Engineer: This site mixes exposed hydrophobic side chains with charged ones, across helices, loops and a strand. How does a nanobody cover the greasy parts while satisfying the polar groups? The target is an antibiotic biosynthesis monooxygenase from Pseudomonadota.

Target sequence: MNEAMEITTFQLAKGITMKGFIAANTDVDEWLKKQPGFILRCICKGRDGRIIDMLLWRSAREGQRAASSIMTELSESPVHAAIDRSTVDWSIRTLWHRIDGSMT

Starting nanobody: QVQLVESGGGLVQPGGSLRLSCAASGSLDGFAFVGWYRQAPGEQRESVASMAIGGGAFYADSVKGRFTISRDNAKNTVALQMNSLKPEDTAVYYCHALQLKDGEQHNYWGQGTQVTVSS

The predicted pose of the binder on its target:
């Protein structure tokens, strides 16, 4: 019922560029499109070089389930080599407000 | 709460081997990654090896082919086999586990074990 936002921030692993990181997500992107409740994903980079990875889910439960499932279903994904896991800050929060933008 | 306890560090000659072990005090259910970091004096802590809970293993370029991470689910342990050790491998080695549960992340670190590679 309540949609949820998943926010992850982290540093890239040593030697990984932004383009390399995006390329490492090809399998993750296709996998996400098949996950129940997945709505959208946006990735940007802060001025300090940390990645901000933001997903929207139809529910927090679906987001949590996907976060758990990816570690077994895509355990070999190159995305895992691209992330410095000690720097990860991850959360899922239910939305209080959402509006959608204008048509293109 | 999960506690991590490392063992297996010590002094070894160049070219030698050591096996580090990390025992977890509780279930690793709901964890995303386990692995090993190291820190030499005056340097930043760096990832050495990590393993997704589903089995995928990842290594720093400097240790590929020499180090092997493995996991024994029945014993809740993670091991790092270190072969062909070099003086540059001298550091404090830390066990790390990342948990993503109930919309919150948790990091668990061991106390560290010293590895010294010296003639």
């Amino acid at each position: 019922m309540n949609e949820a936002m998943e926010i992850t921030t982290f540093q890239l692993a040593k030697g990984i560029t932004m383009k390399g990181f995006i390329a490492a997500n090809t399998d993750v992107d296709e996998w996400l499109k098949k996950q129940p409740g997945f709505i959208l994903r946006c990735i940007c980079k802060g001025r300090d070089g940390r990645i901000i990875d933001m997903l929207l889910w139809r529910s927090a439960r679906e987001g949590q389930r996907a976060a758990s499932s990816i570690m077994t279903e895509l355990s070999e994904s190159p995305v895992h080599a691209a992330i410095d896991r000690s720097t990860v800050d991850w959360s899922i929060r239910t939305l209080w407000h959402r509006i959608d933008g204008s048509m293109t | 709460q999960v506690q991590l306890v490392e063992s297996g560090g010590g002094l070894v000659q160049p070219g030698g081997s050591l096996r580090l072990s990390c025992a977890a005090s509780g279930s690793l259910d709901g964890f995303a990654f386990v692995g090993w970091y190291r820190q030499a004096p005056g340097e930043q802590r760096e990832s050495v090896a990590s393993m997704a809970i589903g089995g995928g293993a990842f290594y720093a370029d400097s240790v590929k082919g020499r180090f092997t991470i493995s996991r024994d689910n029945a014993k809740n342990t993670v091991a790092l086999q270190m072969n062909s050790l070099k003086p540059e491998d001298t550091a404090v080695y830390y066990c790390h586990a990342l948990q993503l549960k109930d919309g919150e992340q948790h990091n668990y670190w061991g106390q560290g074990t010293q590895v010294t590679v010296s003639s």

Analyst: Initially, the binder's CDR1 and CDR2 loops gather around target Met71, His80 and Arg85, while CDR3 reaches target Gln64 and the strand carrying Trp90 and Arg93. Numbering is sequential along each chain, without an antibody scheme. Every effect rests on a computer's assessment of a predicted interface, so neither structures nor outcomes are measured.

Engineer: Binder Leu100, in CDR3, touches target Trp90 and hydrogen-bonds to Gln64 through its backbone. What is your best estimate for leucine 100 to phenylalanine?

Analyst: Binding weakens, by this estimate. The ring keeps both contacts and adds target Val88, but binder Tyr37 loses its hydrogen bond to Asp84. The extra bulk may shift the fit. The starting design remains the parent, the best so far, on which each mutant is built.

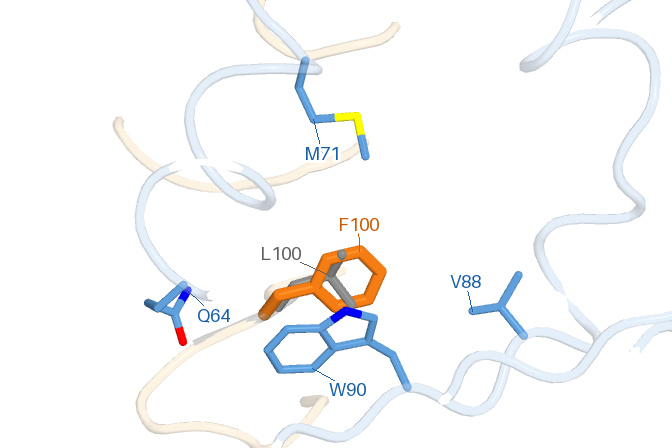
Leucine 100 to phenylalanine near target Gln64, Met71, Val88 and Trp90, with the old side chain gray, the new one orange and target residues blue. Throughout, dashed lines are the polar contacts of just the one model drawn; only those that persist from model to model count as bonds in the text.

Engineer: In CDR2, Ser50 hydrogen-bonds to target Arg85, and Gly54 makes a backbone bond with target Met71. Would serine 50 to tryptophan with glycine 54 to glutamine be preferred over the parent?

Analyst: No, the parent is predicted to bind far better. The mutant has no reliable placement. Both replacements enlarge small residues, so crowding is plausible, but neither can be singled out.

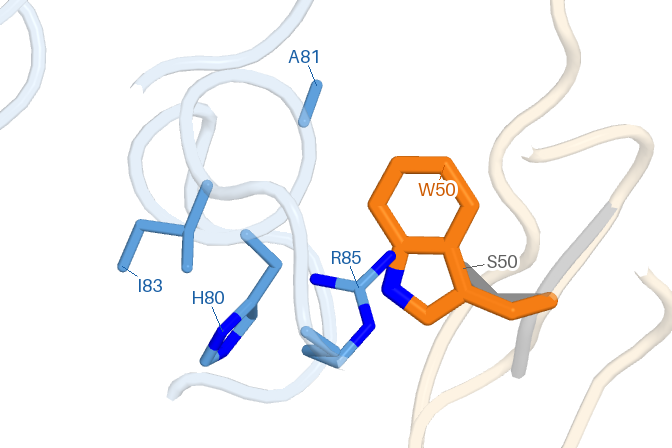
Serine 50 to tryptophan, laid onto the parent's pose, near target His80, Ala81, Ile83 and Arg85.

Engineer: Binder Phe58 rests against target Glu76, His80 and Ala81. What follows from phenylalanine 58 to isoleucine, together with glycine 54 to tyrosine at the Met71 contact?

Analyst: Predicted binding becomes much weaker, with no trustworthy pose. Losing the flat ring could cost packing, and tyrosine could obstruct the backbone's approach.

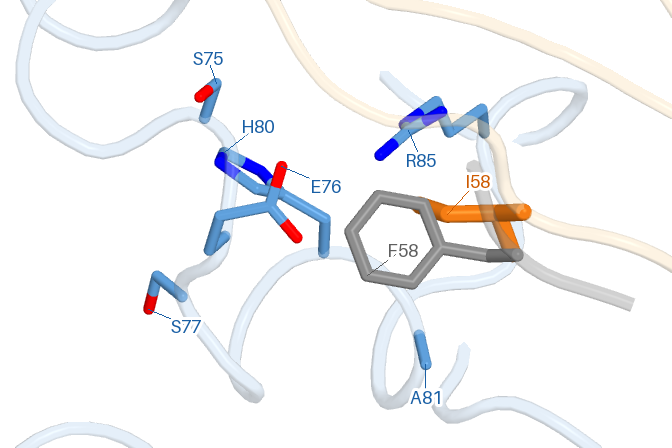
Phenylalanine 58 to isoleucine near target Ser75, Glu76, Ser77, His80, Ala81 and Arg85.

Engineer: Phe33 in CDR1 contacts target Met71, His80 and Arg85, and Ile53 in CDR2 also touches Met71. Does phenylalanine 33 to tryptophan with isoleucine 53 to arginine strengthen the hold?

Analyst: Yes, in the prediction, and this becomes the parent. Both keep their partners, and binder Gly56 gains a backbone bond to target Ser75, though some contacts elsewhere lapse. Tryptophan may cover the patch more fully, while arginine's long stem can still lie against methionine. The credit belongs to the pair.

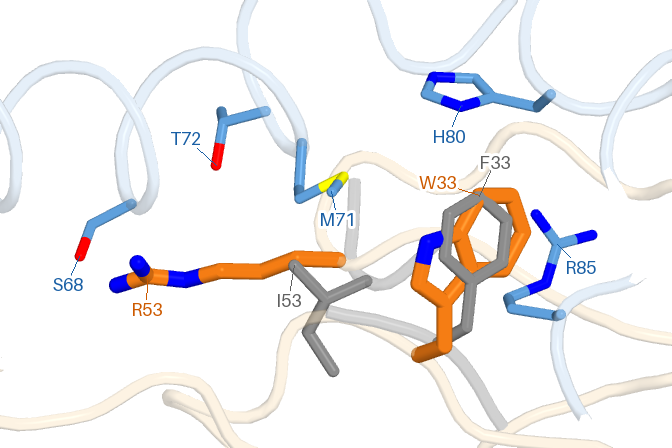
Phenylalanine 33 to tryptophan and isoleucine 53 to arginine near target Ser68, Met71, Thr72, His80 and Arg85.

Engineer: Given that backbone bond to Ser75, how would you estimate glycine 56 to arginine?

Analyst: It weakens binding greatly, by this estimate. Arginine forms a salt bridge with target Glu76, but binder Ala52 leaves Ser75, and Arg53 and Gly54 lose Met71. The new charge pair seems to come at the expense of CDR2's seating.

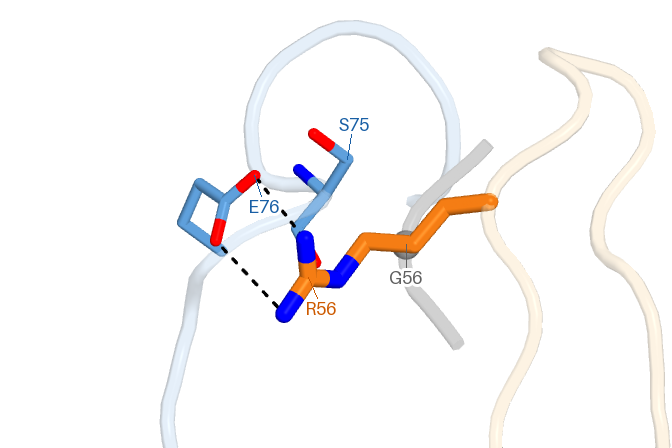
Glycine 56 to arginine near target Ser75 and Glu76.

Engineer: Binder Trp33 covers Met71, His80 and Arg85, and Glu104 in CDR3 pairs with target Arg93. Would tryptophan 33 to phenylalanine with glutamate 104 to glycine be preferred?

Analyst: No, the parent is expected to bind much better. Phenylalanine keeps the same partners, but glycine gives up the salt bridge and only grazes target Trp90. The lost charge is a likely cost, although the smaller ring may contribute.

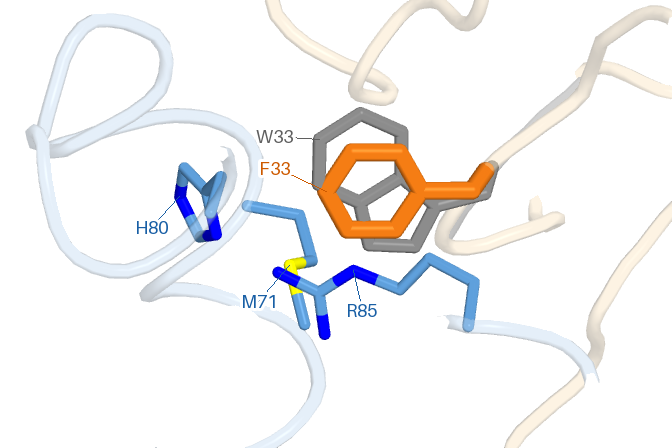
Tryptophan 33 to phenylalanine near target Met71, His80 and Arg85.

Engineer: In this parent, Leu100 still meets target Gln64 and Trp90. What consequence does leucine 100 to phenylalanine have here?

Analyst: Modelled binding becomes weaker. The ring reaches target Met71, but binder Asp102 loses its backbone bond to Gln64. CDR3 may have to adjust to accommodate it.

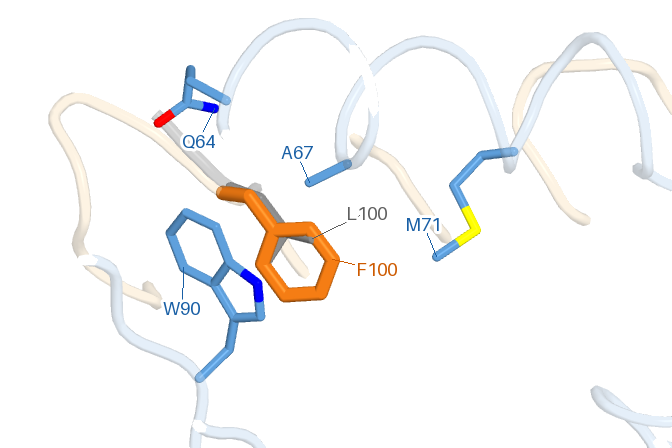
Leucine 100 to phenylalanine near target Gln64, Ala67, Met71 and Trp90.

Engineer: Gly54 bonds to Met71's backbone, while Gln99 in CDR3 has no consistent target partner. Does glycine 54 to alanine with glutamine 99 to arginine strengthen the hold?

Analyst: No, predicted binding gets far weaker, and the pose is uncertain. Position 54 is the likelier cause because it touches the target, but this pair cannot establish that.

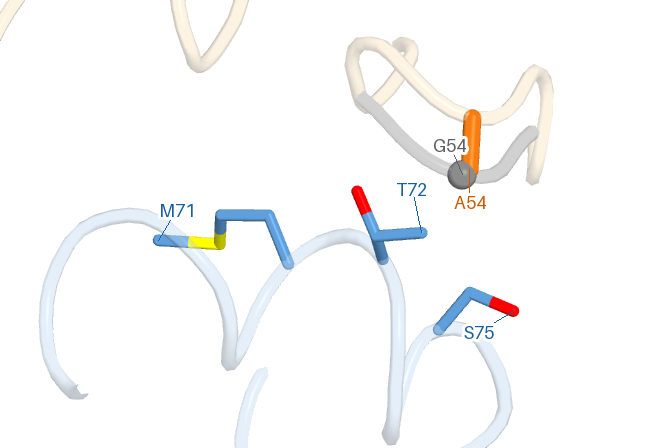
Glycine 54 to alanine near target Met71, Thr72 and Ser75.

Engineer: What is your estimate for glycine 54 to alanine alone, at that same backbone contact?

Analyst: Binding weakens sharply, by this estimate, again without a dependable pose. One methyl group is enough. Perhaps space is tight, or the loop needs backbone angles that glycine adopts most easily.

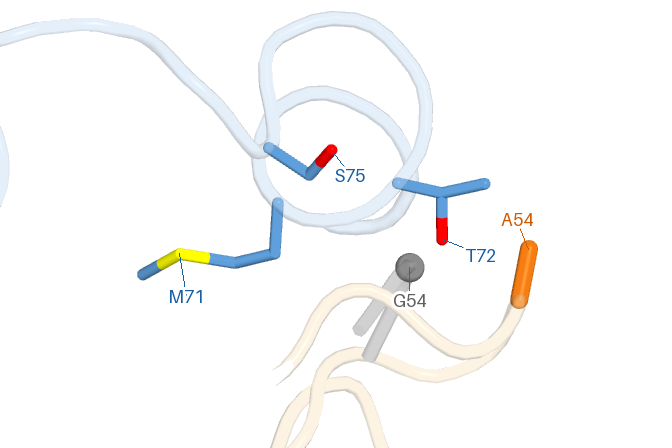
Glycine 54 to alanine, as a single replacement, near target Met71, Thr72 and Ser75.

Engineer: Next to Gly54 and its Met71 bond, binder Gly55 just brushes target Ser75 and Glu76. Would glycine 54 to asparagine with glycine 55 to leucine be preferred?

Analyst: No, the parent is predicted to bind far better, and the mutant cannot be placed with confidence. Asparagine often substitutes for glycine in turns, but it does not suffice in this pair. Leucine's own effect is unresolved.

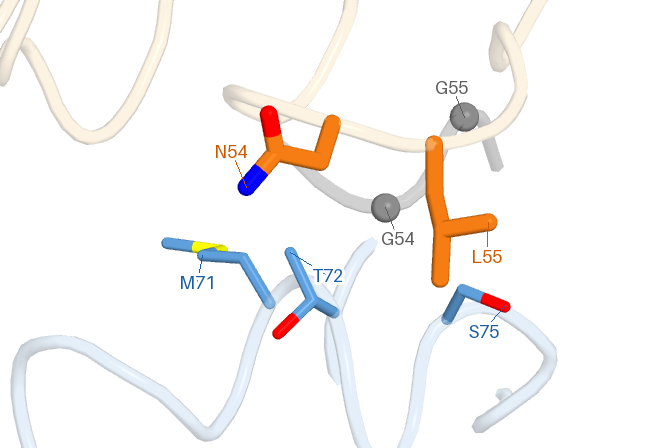
Glycine 55 to leucine and glycine 54 to asparagine near target Met71, Thr72 and Ser75.

Engineer: Gly103 in CDR3 uses its backbone to bond with target Gln64, Ile92 and Arg93. What does glycine 103 to serine do?

Analyst: Computed binding becomes weaker. Serine keeps bonds to all three and adds packing on Ile92, yet binder Leu100 and Asp102 lose their backbone bonds to Gln64. A side chain here may displace its neighbours.

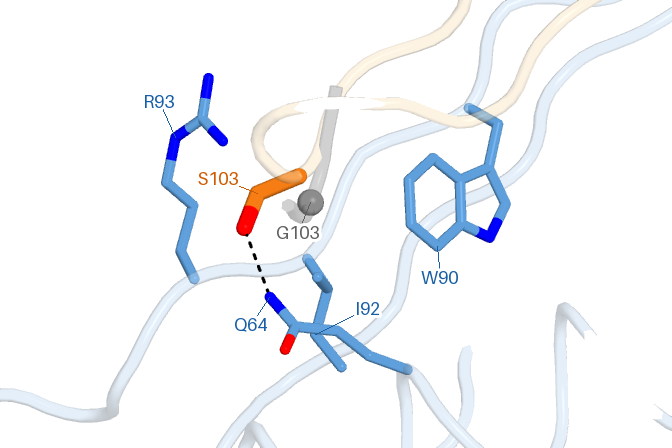
Glycine 103 to serine near target Gln64, Trp90, Ile92 and Arg93.

Engineer: Binder Gln105 lies against target Val88 and Trp90 and hydrogen-bonds to their backbones. Does glutamine 105 to serine strengthen the hold?

Analyst: Yes, it strengthens predicted binding, giving a new parent. Serine lets go of Val88 but bonds to Trp90's backbone through both its hydroxyl and its own backbone. The shorter side chain probably lets CDR3 settle against the strand. Elsewhere, binder Tyr37 regains Asp84 and Arg53 trades Met71 for Ser68's backbone, while Ser50 and Gly56 lose their bonds.

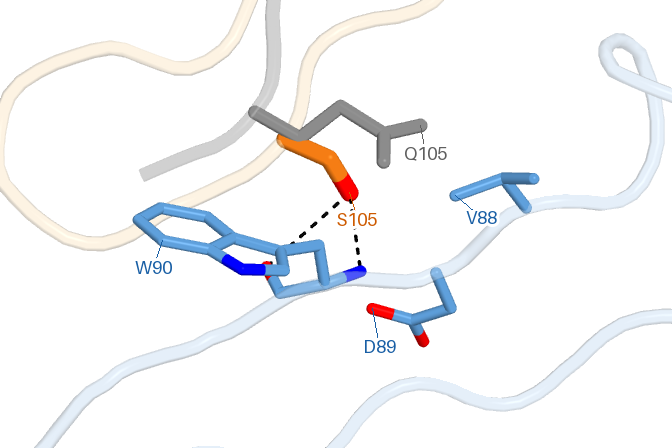
Glutamine 105 to serine near target Val88, Asp89 and Trp90.

Engineer: Gly54 retains its Met71 bond in this parent. How do you estimate glycine 54 to alanine now?

Analyst: It weakens binding, by this estimate, though less severely. Alanine touches target Thr72 and loses the Met71 bond, while binder Ala52, Arg53 and Phe58 each lose a contact. The methyl appears to push CDR2 out of place.

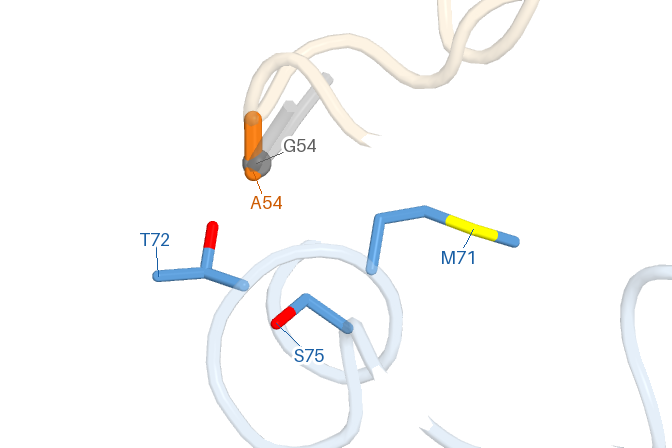
Glycine 54 to alanine in the Ser105 parent, near target Met71, Thr72 and Ser75.

Engineer: Leu100 now touches just target Trp90. Would leucine 100 to phenylalanine be preferred over this parent?

Analyst: Yes, it is predicted to bind better, and it becomes the parent. The ring spans target Met71, Val88 and Trp90 together, and binder Ser50 recovers Arg85. Only Ser105 distinguishes this background from the previous one where phenylalanine lost. Removing glutamine from beside Val88 may leave room for the ring to fit without strain.

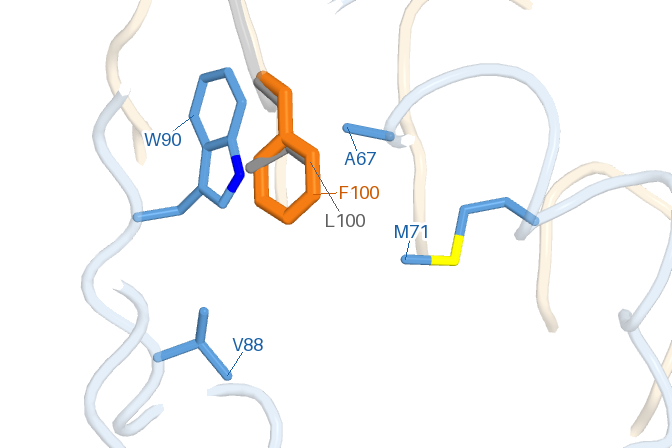
Leucine 100 to phenylalanine near target Ala67, Met71, Val88 and Trp90.

Engineer: Gly54 now makes backbone bonds to both target Met71 and Ser75. What consequence does glycine 54 to tyrosine have?

Analyst: Expected binding becomes far weaker. Both bonds disappear, the tyrosine scarcely reaches target Thr72, and binder Ser50 and Ala52 lose their partners. As with alanine, a side chain seems to prevent close approach.

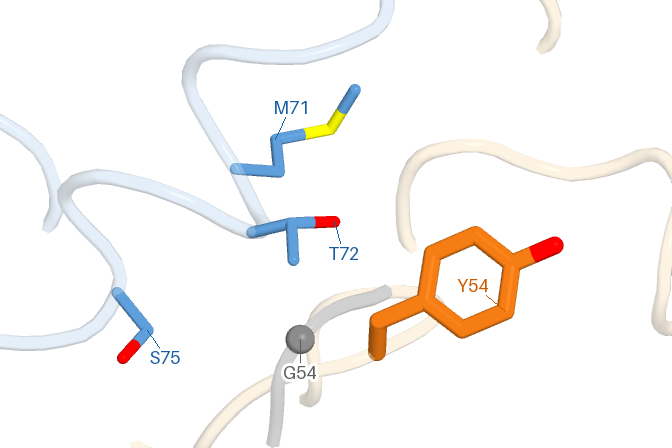
Glycine 54 to tyrosine near target Met71, Thr72 and Ser75.

Engineer: Binder Gly56 again bonds to target Ser75, and Glu104 pairs with Arg93. Does glycine 56 to arginine with glutamate 104 to arginine strengthen the hold?

Analyst: No, modelled binding gets much weaker. Arg56 bridges to target Glu76, but Gly54 loses Met71 as before, and Arg104 puts a positive charge beside Arg93. Repulsion probably hurts, although Arg56 was already very costly alone.

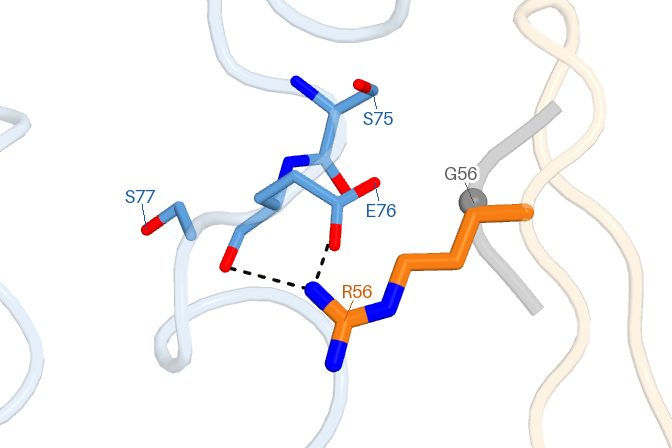
Glycine 56 to arginine near target Ser75, Glu76 and Ser77.

Engineer: Which design is best overall?

Analyst: The one carrying Trp33, Arg53, Phe100 and Ser105. It is predicted to bind far better than the start, with a confidently modelled interface.

Final nanobody: QVQLVESGGGLVQPGGSLRLSCAASGSLDGFAWVGWYRQAPGEQRESVASMARGGGAFYADSVKGRFTISRDNAKNTVALQMNSLKPEDTAVYYCHALQFKDGESHNYWGQGTQVTVSS

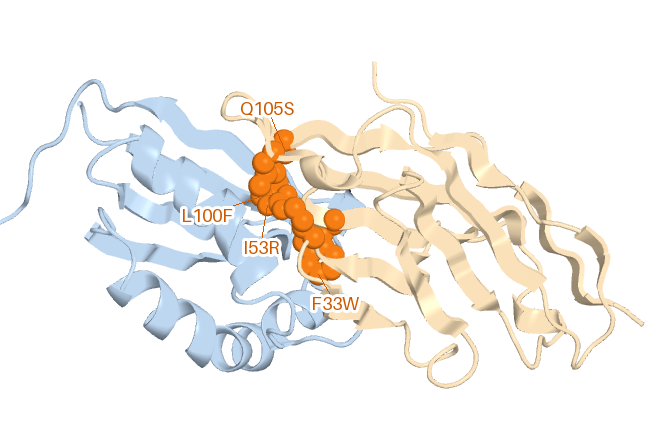
The final complex, with the target pale blue, the binder pale orange and side chains that differ from the start as orange spheres.

Engineer: What does this target want from a binder?

Analyst: The predictions favor aromatic rings on its exposed patches: binder Trp33 over target Met71, His80 and Arg85, Phe58 against Glu76, His80 and Ala81, and Phe100 across Met71, Val88 and Trp90. Phe100 helps only alongside the small Ser105, which bonds to Trp90's backbone.

Around these, the favored design has polar partners: binder Arg53 for target Ser68, Ser50 for Arg85, Tyr37 for Asp84 and an acidic Glu104 for Arg93. Trp33 and Arg53 are supported as a pair, and Tyr37 is never varied, while Ser50, Phe58 and Glu104 change only in double mutants, so their individual importance is less certain.

Most clearly, the predictions favor glycine at binder positions 54, 56 and 103, where the backbone itself bonds to the target. They argue against adding side chains there, even for a new salt bridge, and probably against placing a positive charge beside Arg93.